The target is a nuclear transport factor 2 family protein from Sphingomonadaceae.

Target sequence: MSRELYPEEPAMTDRWIRDQLEVRCCIESYSDAVMRRDSGAVMALWADDCRWGVPDMPGLEEVLGKDAIRKAFEDAQALFPFVFLLCVPQHVAIDGDQAVARTYTTETLKDHSGSIRKALGRYDDRLDRIDGRWLFTERIWTMLFSE

Starting binder: MTLDELKDLQREVLRLVYEVFSLYADDDGPPIQVFDDGSTLYLRRRADGTYTIIDDDGNVVAEVDAAALFLLFASLSADDLERFRDRLRELRDQ

Every structure and binding outcome here was computed rather than measured.

The first mutant was Ala62→Glu/Ala68→Leu. Binder Ala62 had rested on target Ala78, and Ala68 on target Asp75. So edited, the binder was predicted to bind far less strongly than the starting design, which remained the reference. No reliable pose emerged; larger side chains may have crowded this target helix.

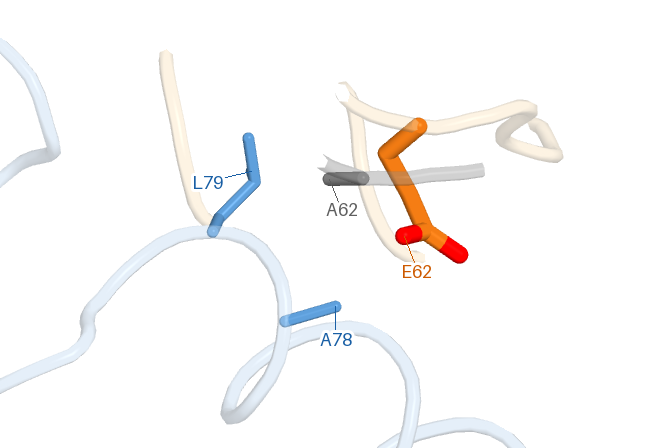
Ala62→Glu near target Ala78 and Leu79, with the old side chain gray, the new one orange and target residues blue. Each close-up shows one of several predicted models, with close polar atoms joined by dashes; the text counts only contacts that most of the models share.

In Val61→Ile/Ala68→Ile/Leu72→Ile, the original valine had packed and backbone-bonded with target His112, while the alanine and leucine met target Asp75 and Leu79. This variant was expected to bind far less avidly than the reference. Its placement was uncertain. Isoleucine branches close to the backbone and may have fitted poorly at the helical positions, 68 and 72.

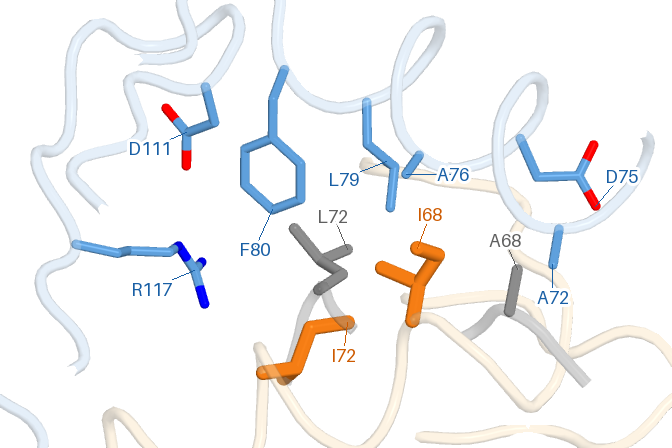
Ala68→Ile/Leu72→Ile with target Asp75, Ala76, Leu79 and Phe80.

Lys7→Val/Leu71→Phe replaced a lysine salt-bridged to target Asp56 and a leucine nestled among target Met57, Leu60, Ala76, Leu79 and Phe80. Relative to the reference, predicted binding was much worse. The model found no dependable complex. Valine could not keep the charge pair, and the ring may have overfilled the hydrophobic patch.

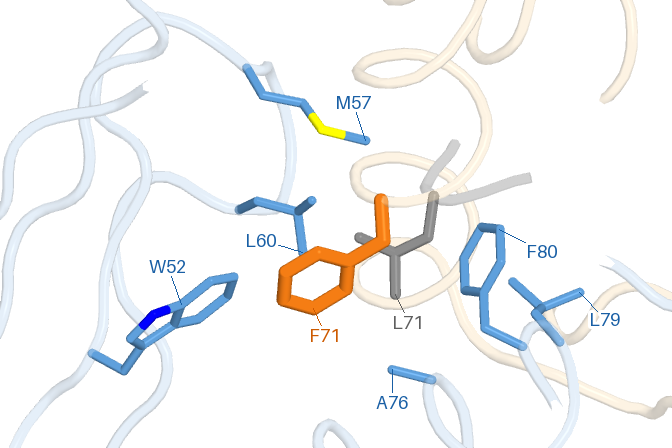
Leu71→Phe among target Met57, Leu60, Ala76, Leu79 and Phe80.

Phe70→Ala/Leu72→Glu altered residues that had covered target Met57 and Pro58, and target Leu79, respectively. With these mutations, predicted affinity fell sharply. The pose was again unresolved, plausibly because one hydrophobic contact shrank while another became charged.

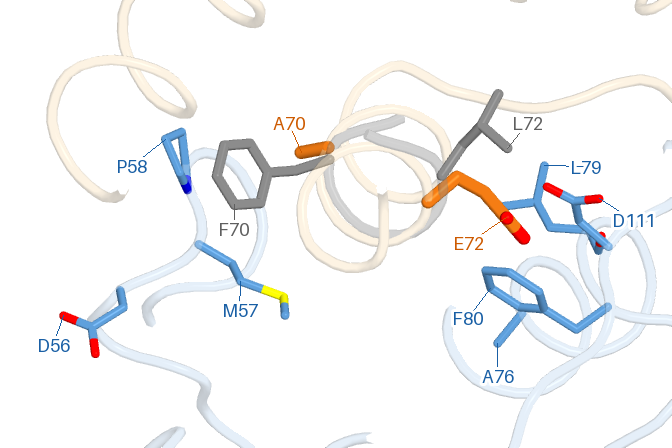
Phe70→Ala/Leu72→Glu laid onto the earlier pose, near target Met57, Pro58 and Leu79.

Next came Ser39→Glu/Thr40→Pro/Ser75→Ala. Binder Ser39 had hydrogen-bonded to the backbone of target Ser113, Thr40 had no steady partner, and Ser75 lay against target Phe80. The edited binder was expected to bind less strongly. Glu39 kept only the backbone-to-backbone bond, while Ala75 stayed on Phe80 and gained a backbone bond to target Arg117. Losing the serine's bond, or stiffening the loop with proline, may have outweighed that gain.

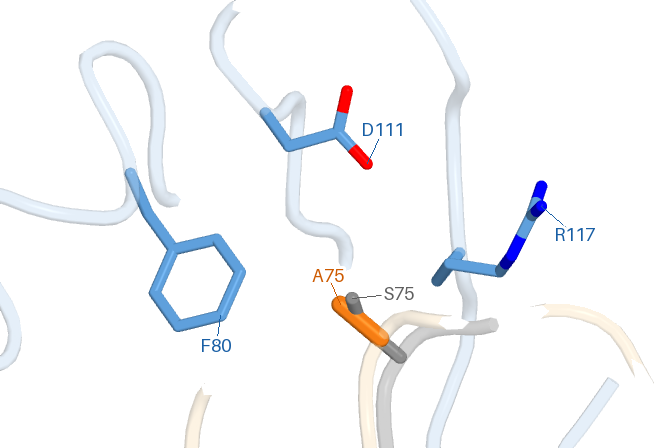
Ser75→Ala with target Phe80, Asp111 and Arg117.

In Asp36→Glu/Leu41→Ala, the aspartate had hydrogen-bonded to target Ser113 and Ser115, close to the like-charged target Asp111, and the leucine had leaned on target His112 and Ser113. The variant was predicted to bind much less avidly. Neither replacement held a steady contact, and binder Val61 lost its bond to His112, suggesting a looser grip on this target loop.

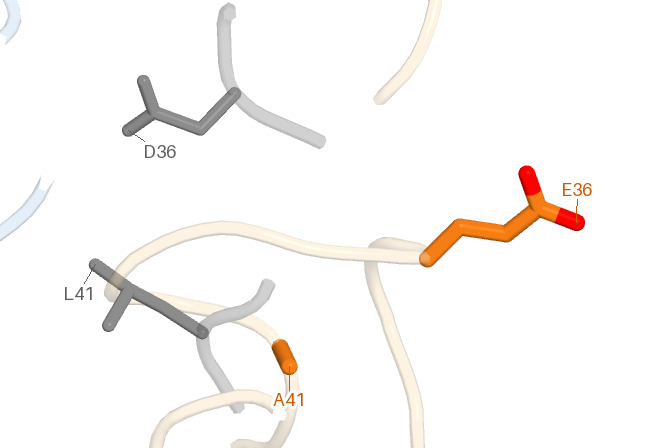
Asp36→Glu/Leu41→Ala with the old binder laid onto the new pose and no target residue near enough to draw.

Leu41→Met/Phe70→Tyr/Ala74→Met changed the leucine on target His112 and Ser113, the ring on target Met57 and Pro58, and an alanine that only grazed target Met57 and Ser146. Against the reference, it was predicted to bind worse. Tyr70 kept the same partners and Met74 reached target Met57, Trp141 and Arg117, but Met41 traded His112 for target Asp111. That trade or the tyrosine hydroxyl may have been the cost.

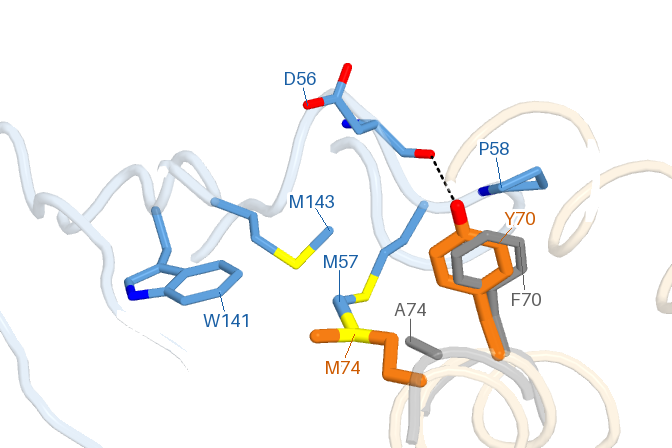
Phe70→Tyr/Ala74→Met with target Met57, Pro58, Trp141 and Met143.

In Phe35→Lys/Ala68→Ser/Ala74→Phe, binder Phe35 had lacked a steady partner, Ala68 had touched target Asp75, and Ala74 had just skimmed the surface. Predicted affinity increased, and this mutant became the reference. Lys35 formed a salt bridge with target Asp111 and hydrogen bonds with target Ser113 and Ser115. Ser68 hydrogen-bonded to Asp75 while staying small, and Phe74 filled space against target Met57, Leu109, Ala119, Trp141 and Met143. Any of the three could have helped.

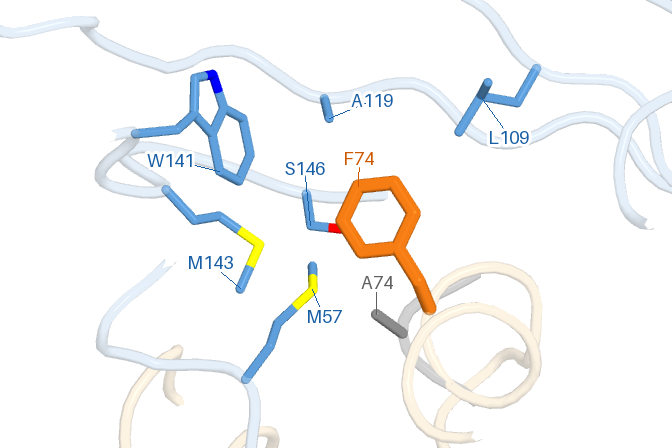
Ala74→Phe among target Met57, Leu109, Ala119, Trp141 and Met143.

Arg11→Asp/Lys35→Arg/Ala62→Ser replaced an arginine engaging target Pro58 and the Asp56 backbone, the newly placed lysine at target Asp111, and an alanine on target Ala78 and Leu79. The resulting binder was predicted to bind far less strongly. Asp11 scarcely reached Pro58, Arg35 kept the salt bridge but lost target Ser115, and Ser62 lost Leu79. An acid near Asp56 may also have been repelled.

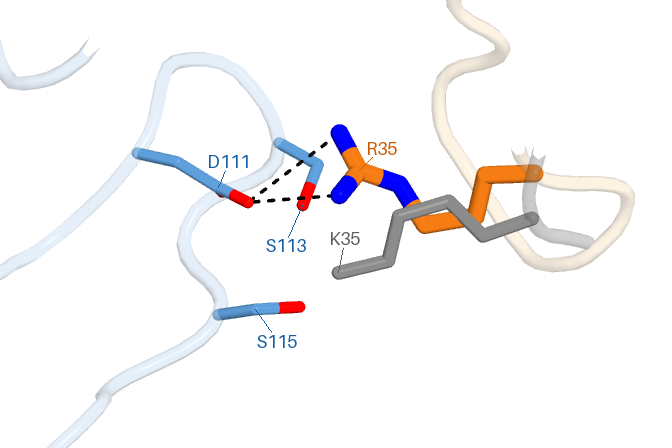
Lys35→Arg with target Asp111, Ser113 and Ser115.

In Lys7→Arg/Ser77→Lys, the lysine had paired with target Asp56 and touched target Met143, while the serine brushed target Arg117. This variant was expected to bind about as well as the reference, which was retained. Arg7 packed on Asp56 without a salt bridge, and Lys77 remained peripheral. Binder Lys35 also lost its salt bridge, so neither charge pair seemed indispensable.

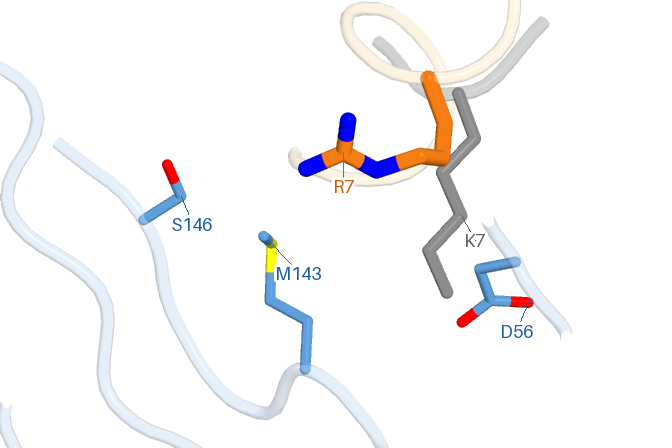
Lys7→Arg with target Asp56, Met143 and Ser146.

Phe74→Trp/Ser75→Ala changed the ring lying between target Met57 and Met143, and a serine that by then touched target Phe80 and hydrogen-bonded to target Asp111. Relative to the reference, this mutant was predicted to bind better, and it was carried forward. Trp74 gave up target Trp141 but added packing and a backbone bond with target Arg117. Ala75 stayed on Phe80, which binder Leu71 also touched again. Closer packing may have offset the lost bonds to Asp111. Ala75's presence here hinted that the earlier loss with Glu39 and Pro40 arose in that loop.

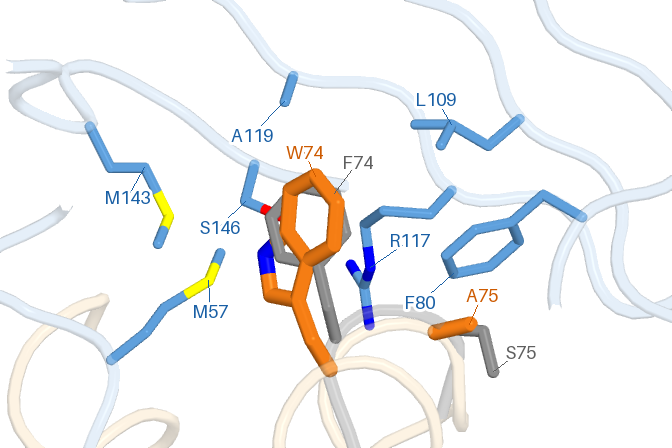
Phe74→Trp/Ser75→Ala with target Met57, Phe80, Leu109, Arg117 and Met143.

Leu14→Lys/Ala67→Thr/Ala75→Trp altered residues resting on target Pro58, Gly59 and Phe80, respectively. With these mutations, affinity was expected to drop steeply. Lys14 lost its contact, Thr67 made only glancing ones, and Trp75 extended to target Leu109, Arg117 and Ala119. The pose shifted, perhaps because a second tryptophan displaced the helix.

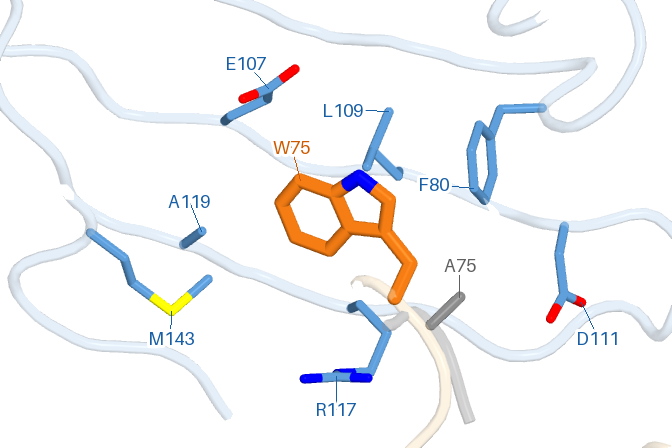
Ala75→Trp with target Phe80, Leu109, Arg117 and Ala119.

In Phe70→Met/Trp74→Arg, the phenylalanine had covered target Met57 and Pro58, and the tryptophan had spanned target Met57, Leu109, Arg117, Ala119 and Met143. Edited this way, the binder was predicted to bind more strongly, and it became the reference. Met70 kept both partners. Arg74 packed only on Met57 but formed a salt bridge with target Glu107, suggesting that this largely hydrophobic pocket also welcomed a positive charge. Binder Lys35 regained target Asp111, and binder Asp37 bonded to target Ser115. The two mutations' shares could not be separated.

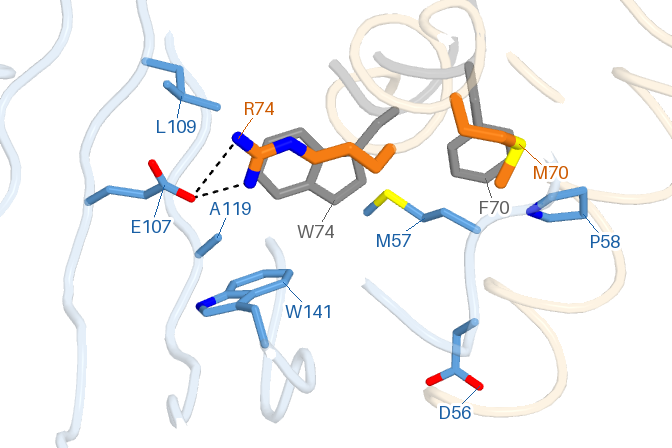
Phe70→Met/Trp74→Arg with target Met57, Pro58, Glu107 and Leu109.

Ile53→Tyr/Leu76→Trp replaced an isoleucine on target Leu79 and a leucine at the fringe of target Arg117. The variant was expected to bind far less avidly. Tyr53 moved to target His112, and Trp76 found little to hold. Binder Asp37, Ser39 and Val61 each lost a hydrogen bond to the neighbouring target loop region, which the tyrosine may have pushed away.

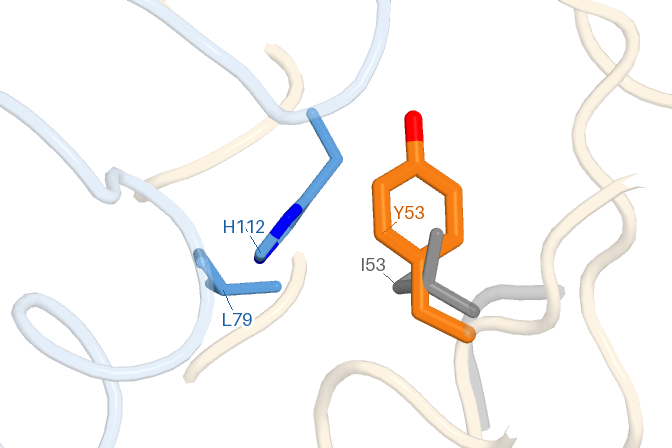
Ile53→Tyr with target Leu79 and His112.

In Arg11→Leu/Gly38→Asn, the arginine had engaged target Pro58 and the Asp56 backbone, and the glycine had lightly touched target Ser113 and Ser115. Compared with the reference, predicted binding was worse. Leu11 kept Pro58 but could not supply the hydrogen bond. Asn38 had no steady contact and may have reshaped its loop, since binder Ser39 lost its backbone-to-backbone bond with Ser113.

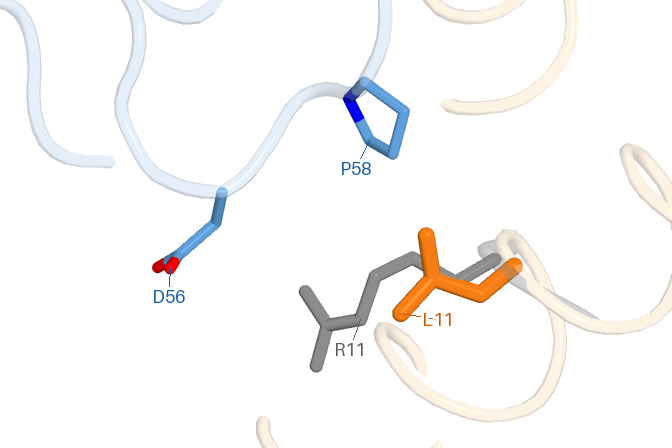
Arg11→Leu with target Asp56 and Pro58.

Met70→Leu/Arg74→Trp changed the methionine on target Met57 and Pro58 and the arginine paired with target Glu107. Predicted affinity decreased greatly. Leu70 kept both partners and Trp74 recovered broad packing, but the salt bridge vanished, as did hydrogen bonds from binder Asp37 and Ser39. Trp74 had served well alongside Phe70, so the branched leucine may have contributed too.

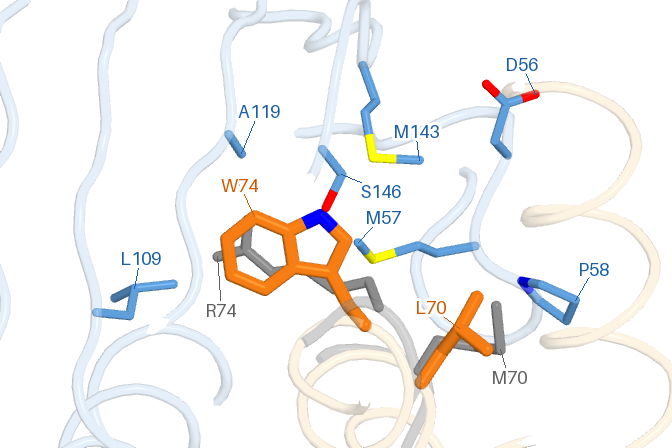
Met70→Leu/Arg74→Trp with target Met57, Pro58, Leu109, Ala119 and Met143.

In Asp37→Gln/Val64→Arg, the aspartate had hydrogen-bonded to target Ser115, and the valine had sat against target Asp75 and Leu79. This binder was expected to bind much less strongly. It could not be placed with confidence; a long, charged arginine may have been a poor fit in the valine's compact site.

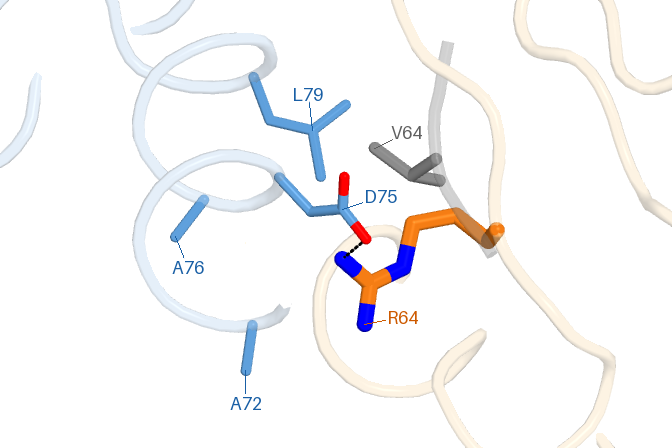
Val64→Arg with target Ala72, Asp75, Ala76 and Leu79.

Arg11→Tyr/Leu41→Pro replaced the arginine at target Asp56 and Pro58 and the leucine on target His112 and Ser113. The variant was predicted to bind far less avidly. Tyr11 retained only Pro58, and Pro41 hardly met Ser113. Proline lacks a backbone hydrogen-bond donor and may have distorted its strand.

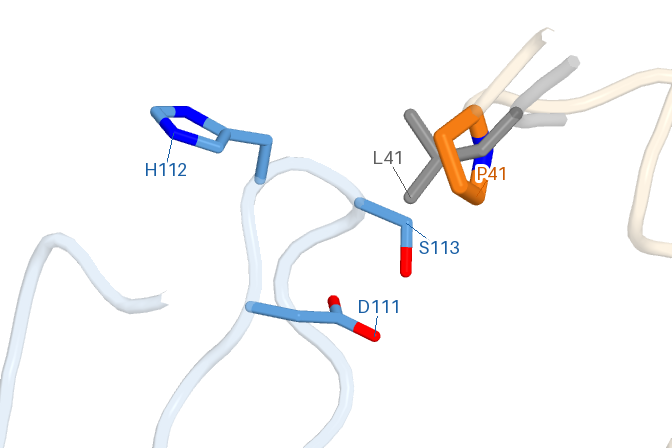
Leu41→Pro with target Asp111, His112 and Ser113.

The best design overall was the reference established by Phe70→Met/Trp74→Arg. It differed from the start by Phe35→Lys/Ala68→Ser/Phe70→Met/Ala74→Arg/Ser75→Ala and was predicted to bind far better, with a confidently modelled interface.

Final binder: MTLDELKDLQREVLRLVYEVFSLYADDDGPPIQVKDDGSTLYLRRRADGTYTIIDDDGNVVAEVDAASLMLLFRALSADDLERFRDRLRELRDQ

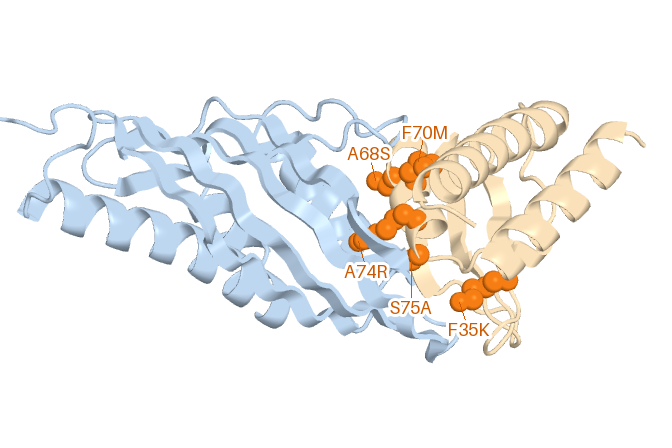
The whole final complex, with the target pale blue, the binder pale orange and side chains that differ from the start as orange spheres.

Because mutations always came in groups, preferences at single positions remained inferences. The predictions favored a hydrophobic centre: binder Leu14 on target Pro58, Met70 on target Met57 and Pro58, Leu71 on target Leu60 and Ala76, and Ile53, Val64 and Leu72 around target Leu79. They favored small residues at binder positions 62, 67, 68 and 75, with Ser68 bonding to target Asp75. Binder position 74 had room for a large side chain, and the best design used arginine to reach target Glu107. Around the edge, the models favored binder Lys35 at target Asp111, Asp37 and Ser39 bonding to target Ser115 and Ser113, Leu41 and Val61 on target His112, and positive residues at binder positions 7 and 11 near target Asp56. They disfavored mutants that crowded the small positions, charged the hydrophobic contacts, or put proline at binder position 40 or 41.